# A minibinder against a DUF1934 domain-containing protein from Bacillota

Target: MPAKLAKIVTNIFTNFFIISPKVFLTDLCYNMHGDRMKKIIKVNYRSIFKYEEHQETVKYDGSGHLEIGDDKIVVSYQDENKIKIELSENEVKLHNGASVLHLVRDRDILNQYETPYGAIALKTRLISYDNGDNVKIKYELYDGTNLISQVYVMLNYLILEN

Starting binder: MTKEAIEKLKELVESSNKDTAEEAKEVLKALRKEKEENGELSDELEDLAASFAVAYWDLVENGEPFSELDKKVFKEFIEFLQ

In silico complex, binder last:
Amino acid sequence: MPAKLAKIVTNIFTNFFIISPKVFLTDLCYNMHGDRMKKIIKVNYRSIFKYEEHQETVKYDGSGHLEIGDDKIVVSYQDENKIKIELSENEVKLHNGASVLHLVRDRDILNQYETPYGAIALKTRLISYDNGDNVKIKYELYDGTNLISQVYVMLNYLILEN
Amino acid sequence: MTKEAIEKLKELVESSNKDTAEEAKEVLKALRKEKEENGELSDELEDLAASFAVAYWDLVENGEPFSELDKKVFKEFIEFLQ
């Protein structure tokens, strides 16, 4: 695939999902922890789960928190459950309440994922992960060797100043 | 969305040649132009944009043509937009 076309795709994602229609008014919290301070952010999250004959979209637009550490970034927000997205150079952890999907470059991970009906074993395979101006993740979910879904995640955030 | 952008989307759903990436880029430009002119997109256009962006991502990054699922989704959006 030509590198020029890859840059065009990246620019389209950046320009399209960074441009937010409105600024939400939020209560800004300031705490005394320097580099580990939780910052208030505006979050735009989309994921698309592709199945054989249909797809489903999950979305969140609203306020959230950002923690910047030495080796990872943590984006969190409250939806129906508490959502936490941990972004490292080679790993991503997607938290939804008590449930966690672990994505690691170049290897499959077996996850015990909590559902209202009990824990299920899901294998994740990270296909593509770019943590640039926008966060873009493509991964596959398996039950054993059976592909359940191809999943795309697009995350954008903007730090809100006091 | 303009009639021109909808017609290009229809052509993309029917096409499988090398020019698909350039036509797909034109659809994304039209969606971006709509967002700039109106300040925001409707929820349906946002869903189309996200769906189209990931299909385009696979086309450009992985050389994967639009799947039958992608085409089905785009046809549903075309019907809604008209």

The site lay on the target's strands, around Ile48, Lys50, Gln55, Lys136, Lys138, Tyr152 and Met154, and on the loop from Tyr51 to His54. The starting binder met it with helices 3 and 4, and also touched N-terminal target residues such as Phe13 and Phe16. All structures and binding effects here were computed, and none was measured.

## Helices 3 and 4 and the target's strands

The first design, L41F/A50K/E61L/L69R, was predicted to bind far worse than the start. The original residues had packed on the target's Phe16, Phe17, Ala6 and the Lys50–His54 stretch, respectively. No reliable pose emerged, so the loss could not be traced to one replacement.

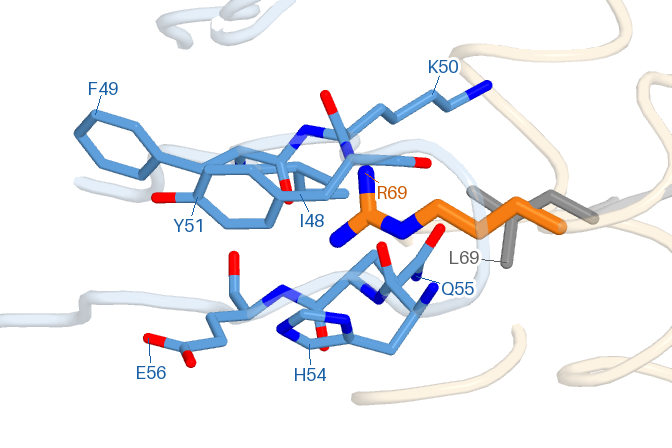
L69R laid onto the earlier pose near target Lys50, His54 and Gln55, with the old side chain gray, the new one orange and target residues blue. Each close-up shows one of several predicted models, with close polar atoms joined by dashes; some don't hold up in repeat predictions, and the text doesn't count them.

With A55I alone, computed binding fell steeply. Binder Ala55 had only grazed target Lys50, and isoleucine left the pose uncertain, perhaps because there was little room for a branched side chain.

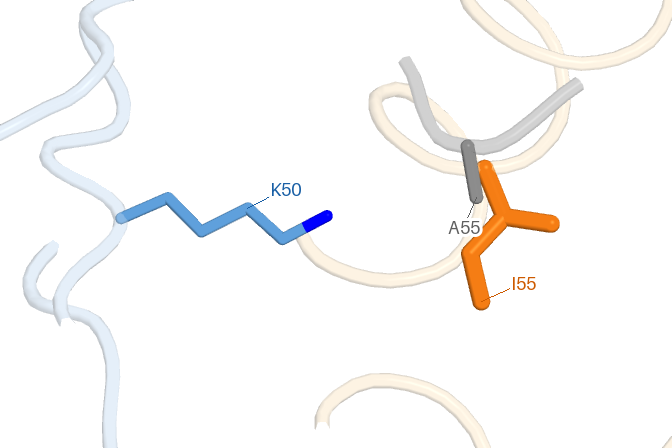
A55I beside target Lys50.

A53E was predicted to bind far better and became the current lead. Alanine had packed on target Phe13, whereas glutamate lay against target Met154. The binder shifted, and helix 2 gave up contacts with the target's Ile12 and Phe16. The longer side chain may have favored seating on the strands over the N-terminal segment.

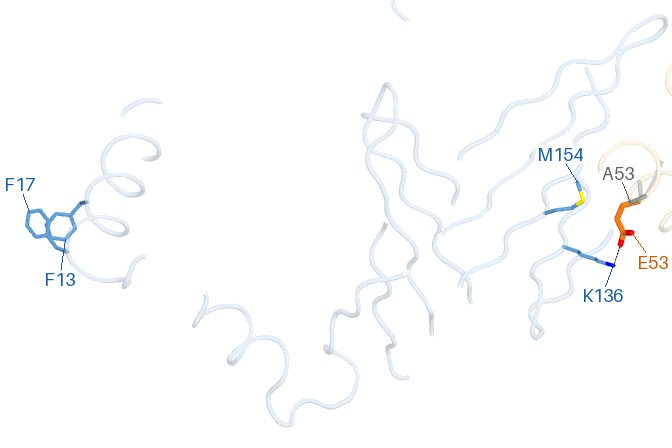
A53E with target Phe13, Phe17, Lys136 and Met154.

K72E lowered predicted affinity. Binder Lys72 had donated a hydrogen bond to the backbone of target Glu53. Glutamate cannot do this, and it found no lasting partner.

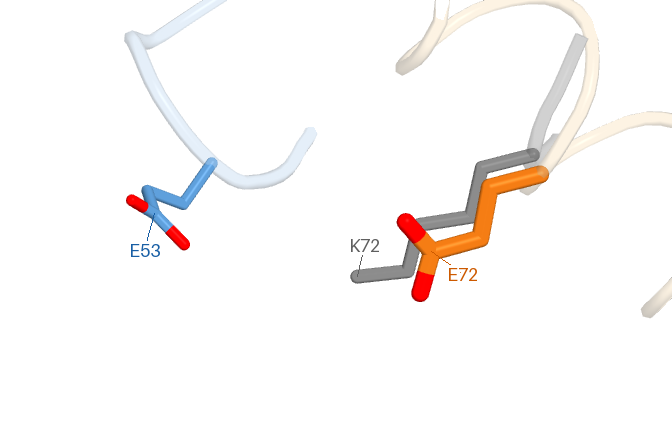
K72E near target Glu53.

A50G/E53G/W57S/V73A was predicted to destabilize the complex severely. It shrank side chains that had touched the target's Ile48, Met154 and Gln55, along with the tryptophan lying across target Lys136, Ile137, Lys138 and Tyr152. No dependable pose remained, plausibly because so much packing surface had gone.

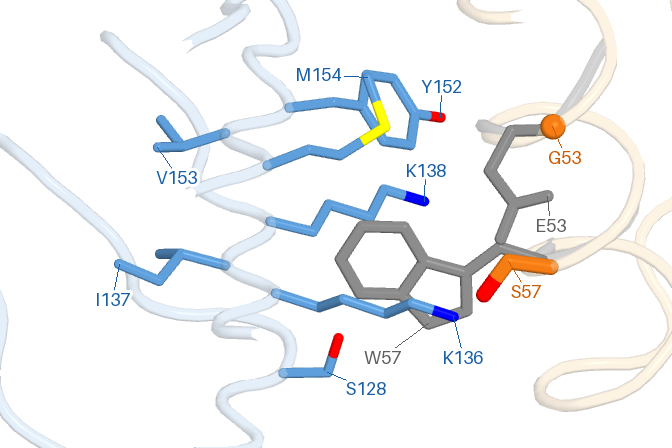
W57S and E53G laid onto the earlier pose near target Lys136, Tyr152 and Met154.

Computed binding dropped sharply with S51H. Histidine kept serine's hydrogen bond to target Gln55 and packed against it too, but binder Val54 lost target Met154 and binder Val73 lost target Gln55. The ring probably crowded a spot suited to a small polar group.

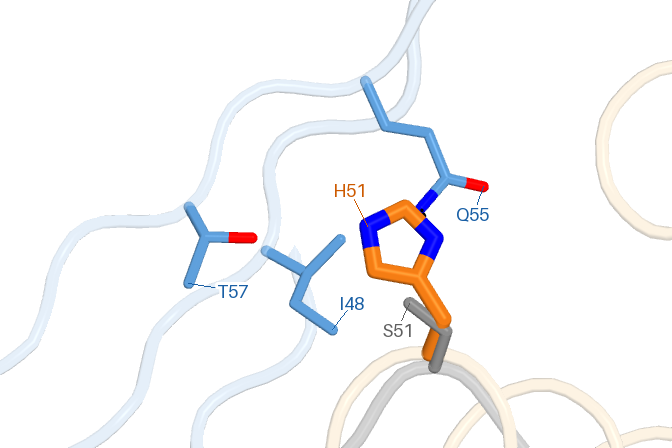
S51H with target Ile48, Gln55 and Thr57.

D58N was predicted to bind worse. Asparagine retained the packing and hydrogen bond with target Tyr152, but the salt bridge to target Lys138 became a hydrogen bond. Since the two side chains are nearly the same shape, the charge was probably what mattered.

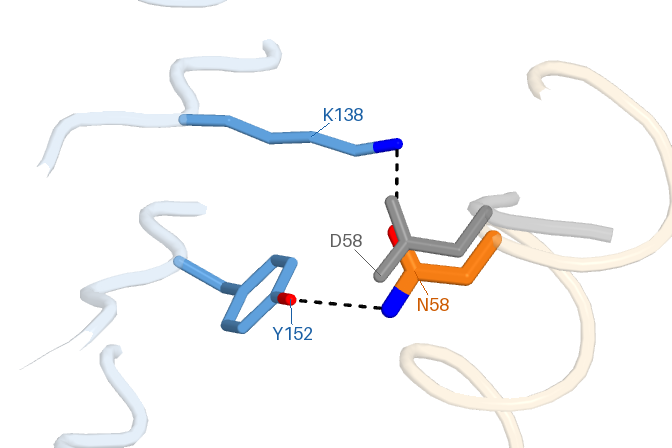
D58N with target Lys138 and Tyr152.

## The charged end of helix 3

Predicted affinity rose with E46D/E53M/V54T/F80R, which became the current lead. Binder Glu46 had hardly reached target Arg46, but aspartate formed salt bridges with it and with target Lys59, despite lying near target Asp61. Binder Thr54 kept valine's packing on the target's Ile48 and Tyr152, lost Met154 and added a hydrogen bond to Lys50.

Binder Met53 only brushed target Met154, position 80 stayed out of steady contact, and binder Arg32 came close to the like-charged target Arg46. The new polar bonds were a plausible source of the gain, though no replacement was tested alone.

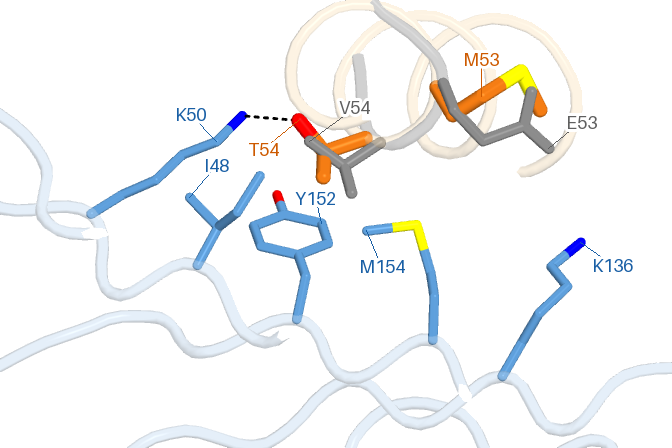
V54T and E53M with target Ile48, Lys50, Tyr152 and Met154.

D43T/D46Q/D70S/K72T was predicted to be very harmful. The neutral side chains lost the aspartates' salt bridges to the target's Arg46, Lys59 and Lys50, and the lysine's bond to the target loop. The pose shifted, also parting binder Asp47 from target Lys59 and binder Glu61 from target Lys136. New packing by binder Met1 evidently did not compensate.

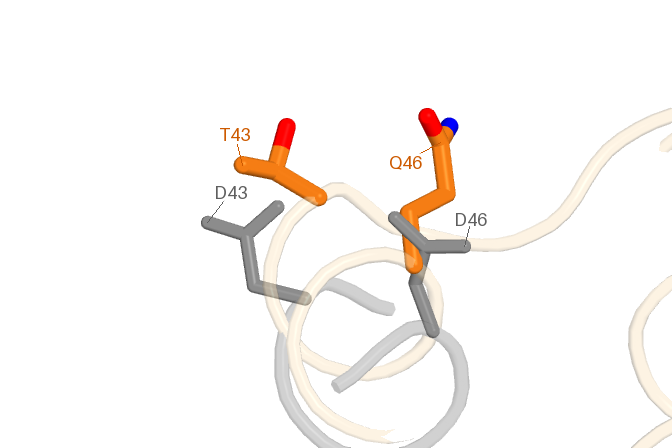
D46Q and D43T, with the old binder laid onto the new pose and no target residue close enough to draw.

D43Q/A55I/D58N/L69V gave far lower predicted affinity and no trustworthy pose. It removed charges paired with the target's Lys59 and Lys138 and shortened the leucine against the target loop. A55I and D58N had each already been unfavorable alone.

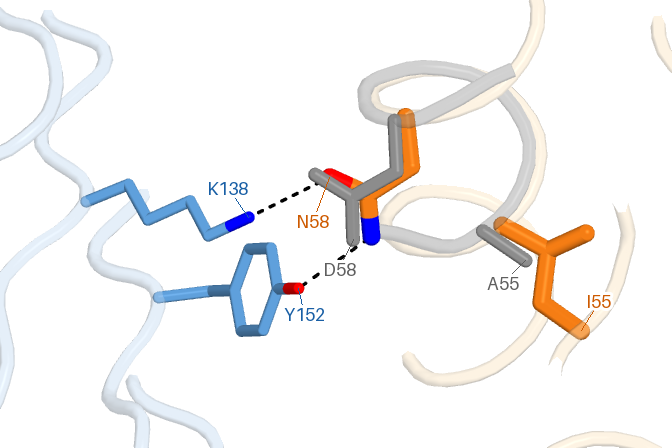
D58N and A55I, with target Lys138 and Tyr152.

Computed binding went far down with A50L. Alanine had just skimmed the target's Ile48 and Met154, while leucine packed on both, plus Arg46 and Thr57. However, the binder moved, regaining contacts with target Phe16 and losing the salt bridge from its Asp43 to target Lys59. The extra bulk seemed to push it out of the better seating.

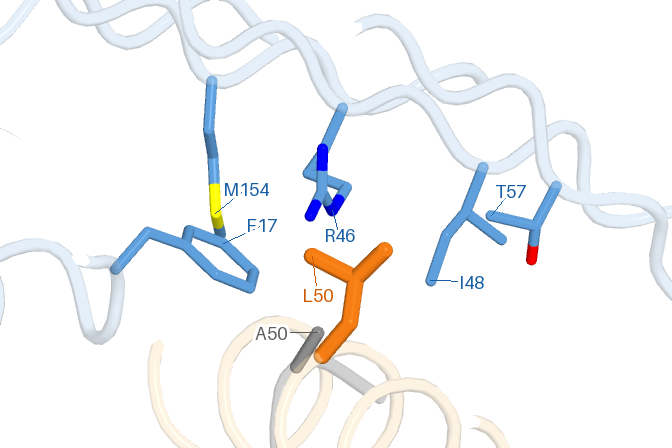
A50L with target Arg46, Ile48, Thr57 and Met154, the old binder laid onto the new pose.

## The binder's periphery and the helix 3 contact face

T20S was predicted to be harmless, with binding about unchanged, and was not kept. Neither side chain at this helix 2 position made steady contact with the target.

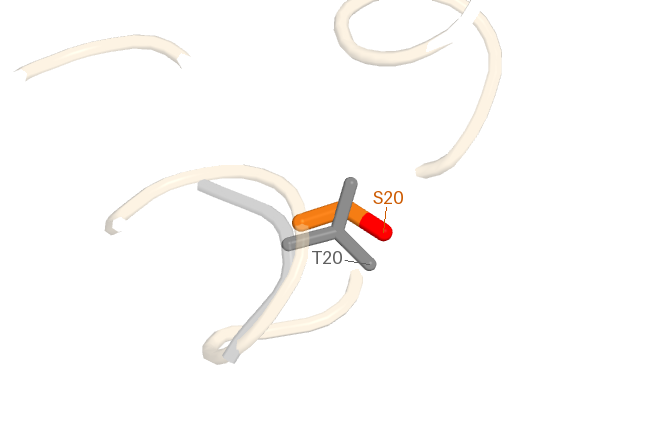
T20S, with no target residue close enough to draw.

D46E/W57F/E61D/L69E was predicted to bind much worse, and its pose was unresolved. It altered the reach of acids paired with the target's Arg46, Lys59 and Lys136, shrank the ring on target Tyr152, and put a charge where leucine had packed. Even conservative replacements may disturb a close fit, though their separate effects were unknown.

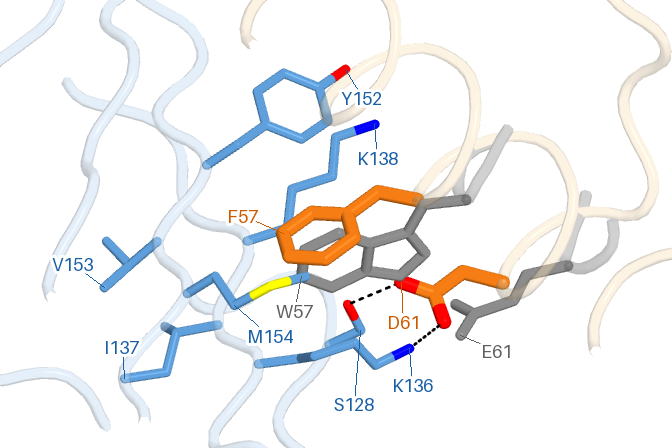
W57F and E61D near target Lys136, Lys138 and Tyr152.

K10I, in helix 1, lowered computed binding. Neither residue had a steady target partner, so the contacts did not explain the result.

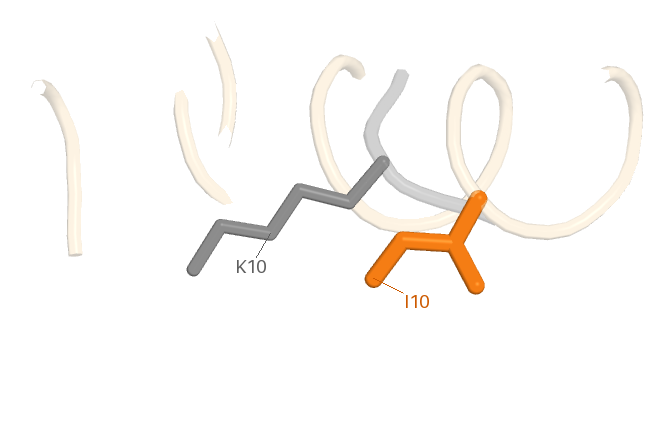
K10I, with no target residue near enough to show.

## Helix 4 and the target's loop

Predicted affinity was far lower for D46N/A50G/E61L/L69K, which could not be placed with confidence. It removed acids paired with the target's Arg46, Lys59 and Lys136, put helix-weakening glycine in helix 3, and swapped leucine for lysine beside target Lys50. Any of these could have contributed.

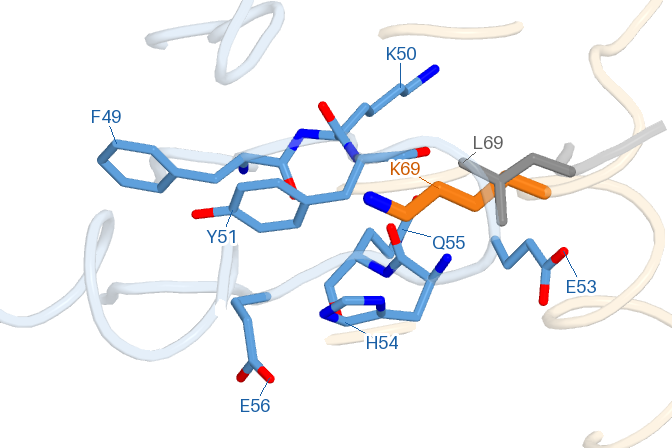
L69K laid onto the earlier pose near target Lys50, Glu53 and His54.

S51D/E61V/L69M/K72R was predicted to destabilize the complex greatly. The old residues had bonded to the target's Gln55, Lys136 and Glu53 backbone and packed on its loop. Valine could not preserve the salt bridge, but without a credible pose the fate of the other contacts was unclear.

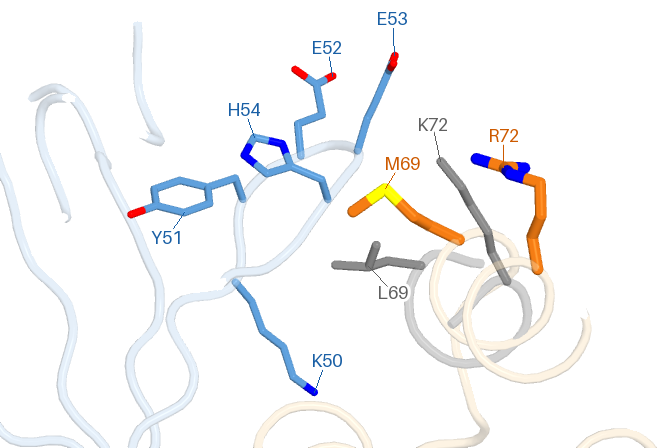
L69M and K72R laid onto the earlier pose beside target Lys50 through His54.

With M53Q/A55R/W57H/L69P, computed binding plunged and the pose was again uncertain. The design changed light contacts with the target's Met154 and Lys50, reduced the ring against target Tyr152, and put proline in helix 4, where it could have distorted the backbone facing the loop.

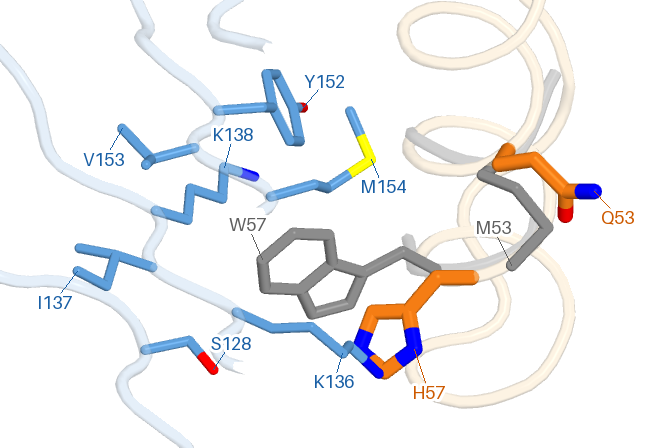
W57H and M53Q laid onto the earlier pose near target Lys136, Tyr152 and Met154.

L69F on its own was predicted to bind far worse. Leucine had packed on the target's Lys50, Glu53 and His54, but phenylalanine kept only His54. The pose shifted, and binder Lys72 and Val73 lost their target contacts. Hydrophobicity alone was apparently not enough, and the fit seemed to depend on leucine's shape.

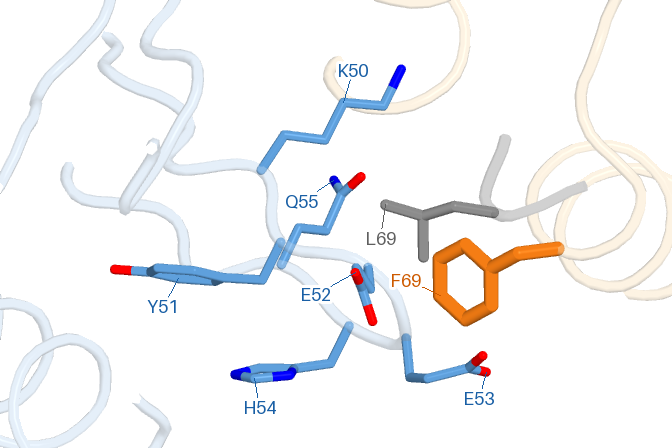
L69F with target Lys50, Glu53, His54 and Gln55.

## What this target wants from a binder

The best design came from A53E followed by E46D/E53M/V54T/F80R. It had a confidently modelled interface and was predicted to bind far better than the start.

Final binder: MTKEAIEKLKELVESSNKDTAEEAKEVLKALRKEKEENGELSDELDDLAASFMTAYWDLVENGEPFSELDKKVFKEFIERLQ

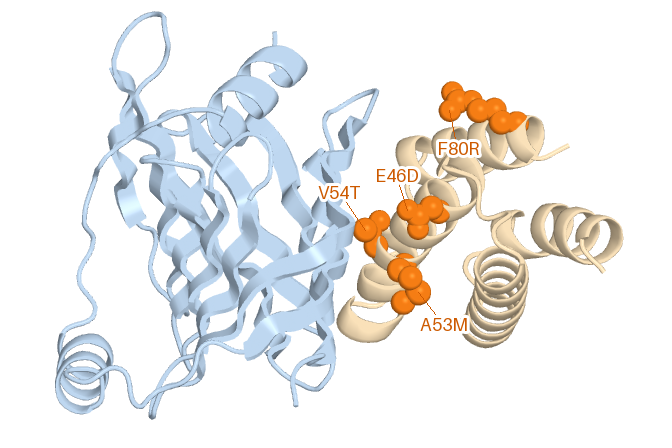
The final complex, with the target pale blue, the binder pale orange and side chains that differ from the start as orange spheres.

The predictions favored acidic side chains facing the target's basic ones: binder Asp43, Asp46 and Asp47 at the Arg46/Lys59 patch, Asp58 at Lys138, Glu61 at Lys136 and Asp70 at Lys50. Of these, only Asp58 was tested alone.

Between those charges, the modelled interface rested on the broad ring of binder Trp57, with Thr54 packing on the target's strands and bonding to its Lys50. Small, polar binder Ser51 and nonpolar Val73 met target Gln55, while binder Leu69 and Lys72 held the loop by packing and a backbone hydrogen bond. Both successive leads had a side chain longer than alanine at binder position 53.

The predictions argued against neutralizing the acids, reversing the charge at binder position 72, or adding bulk at 50, 51, 55 or 69, even where a larger side chain made new contacts of its own.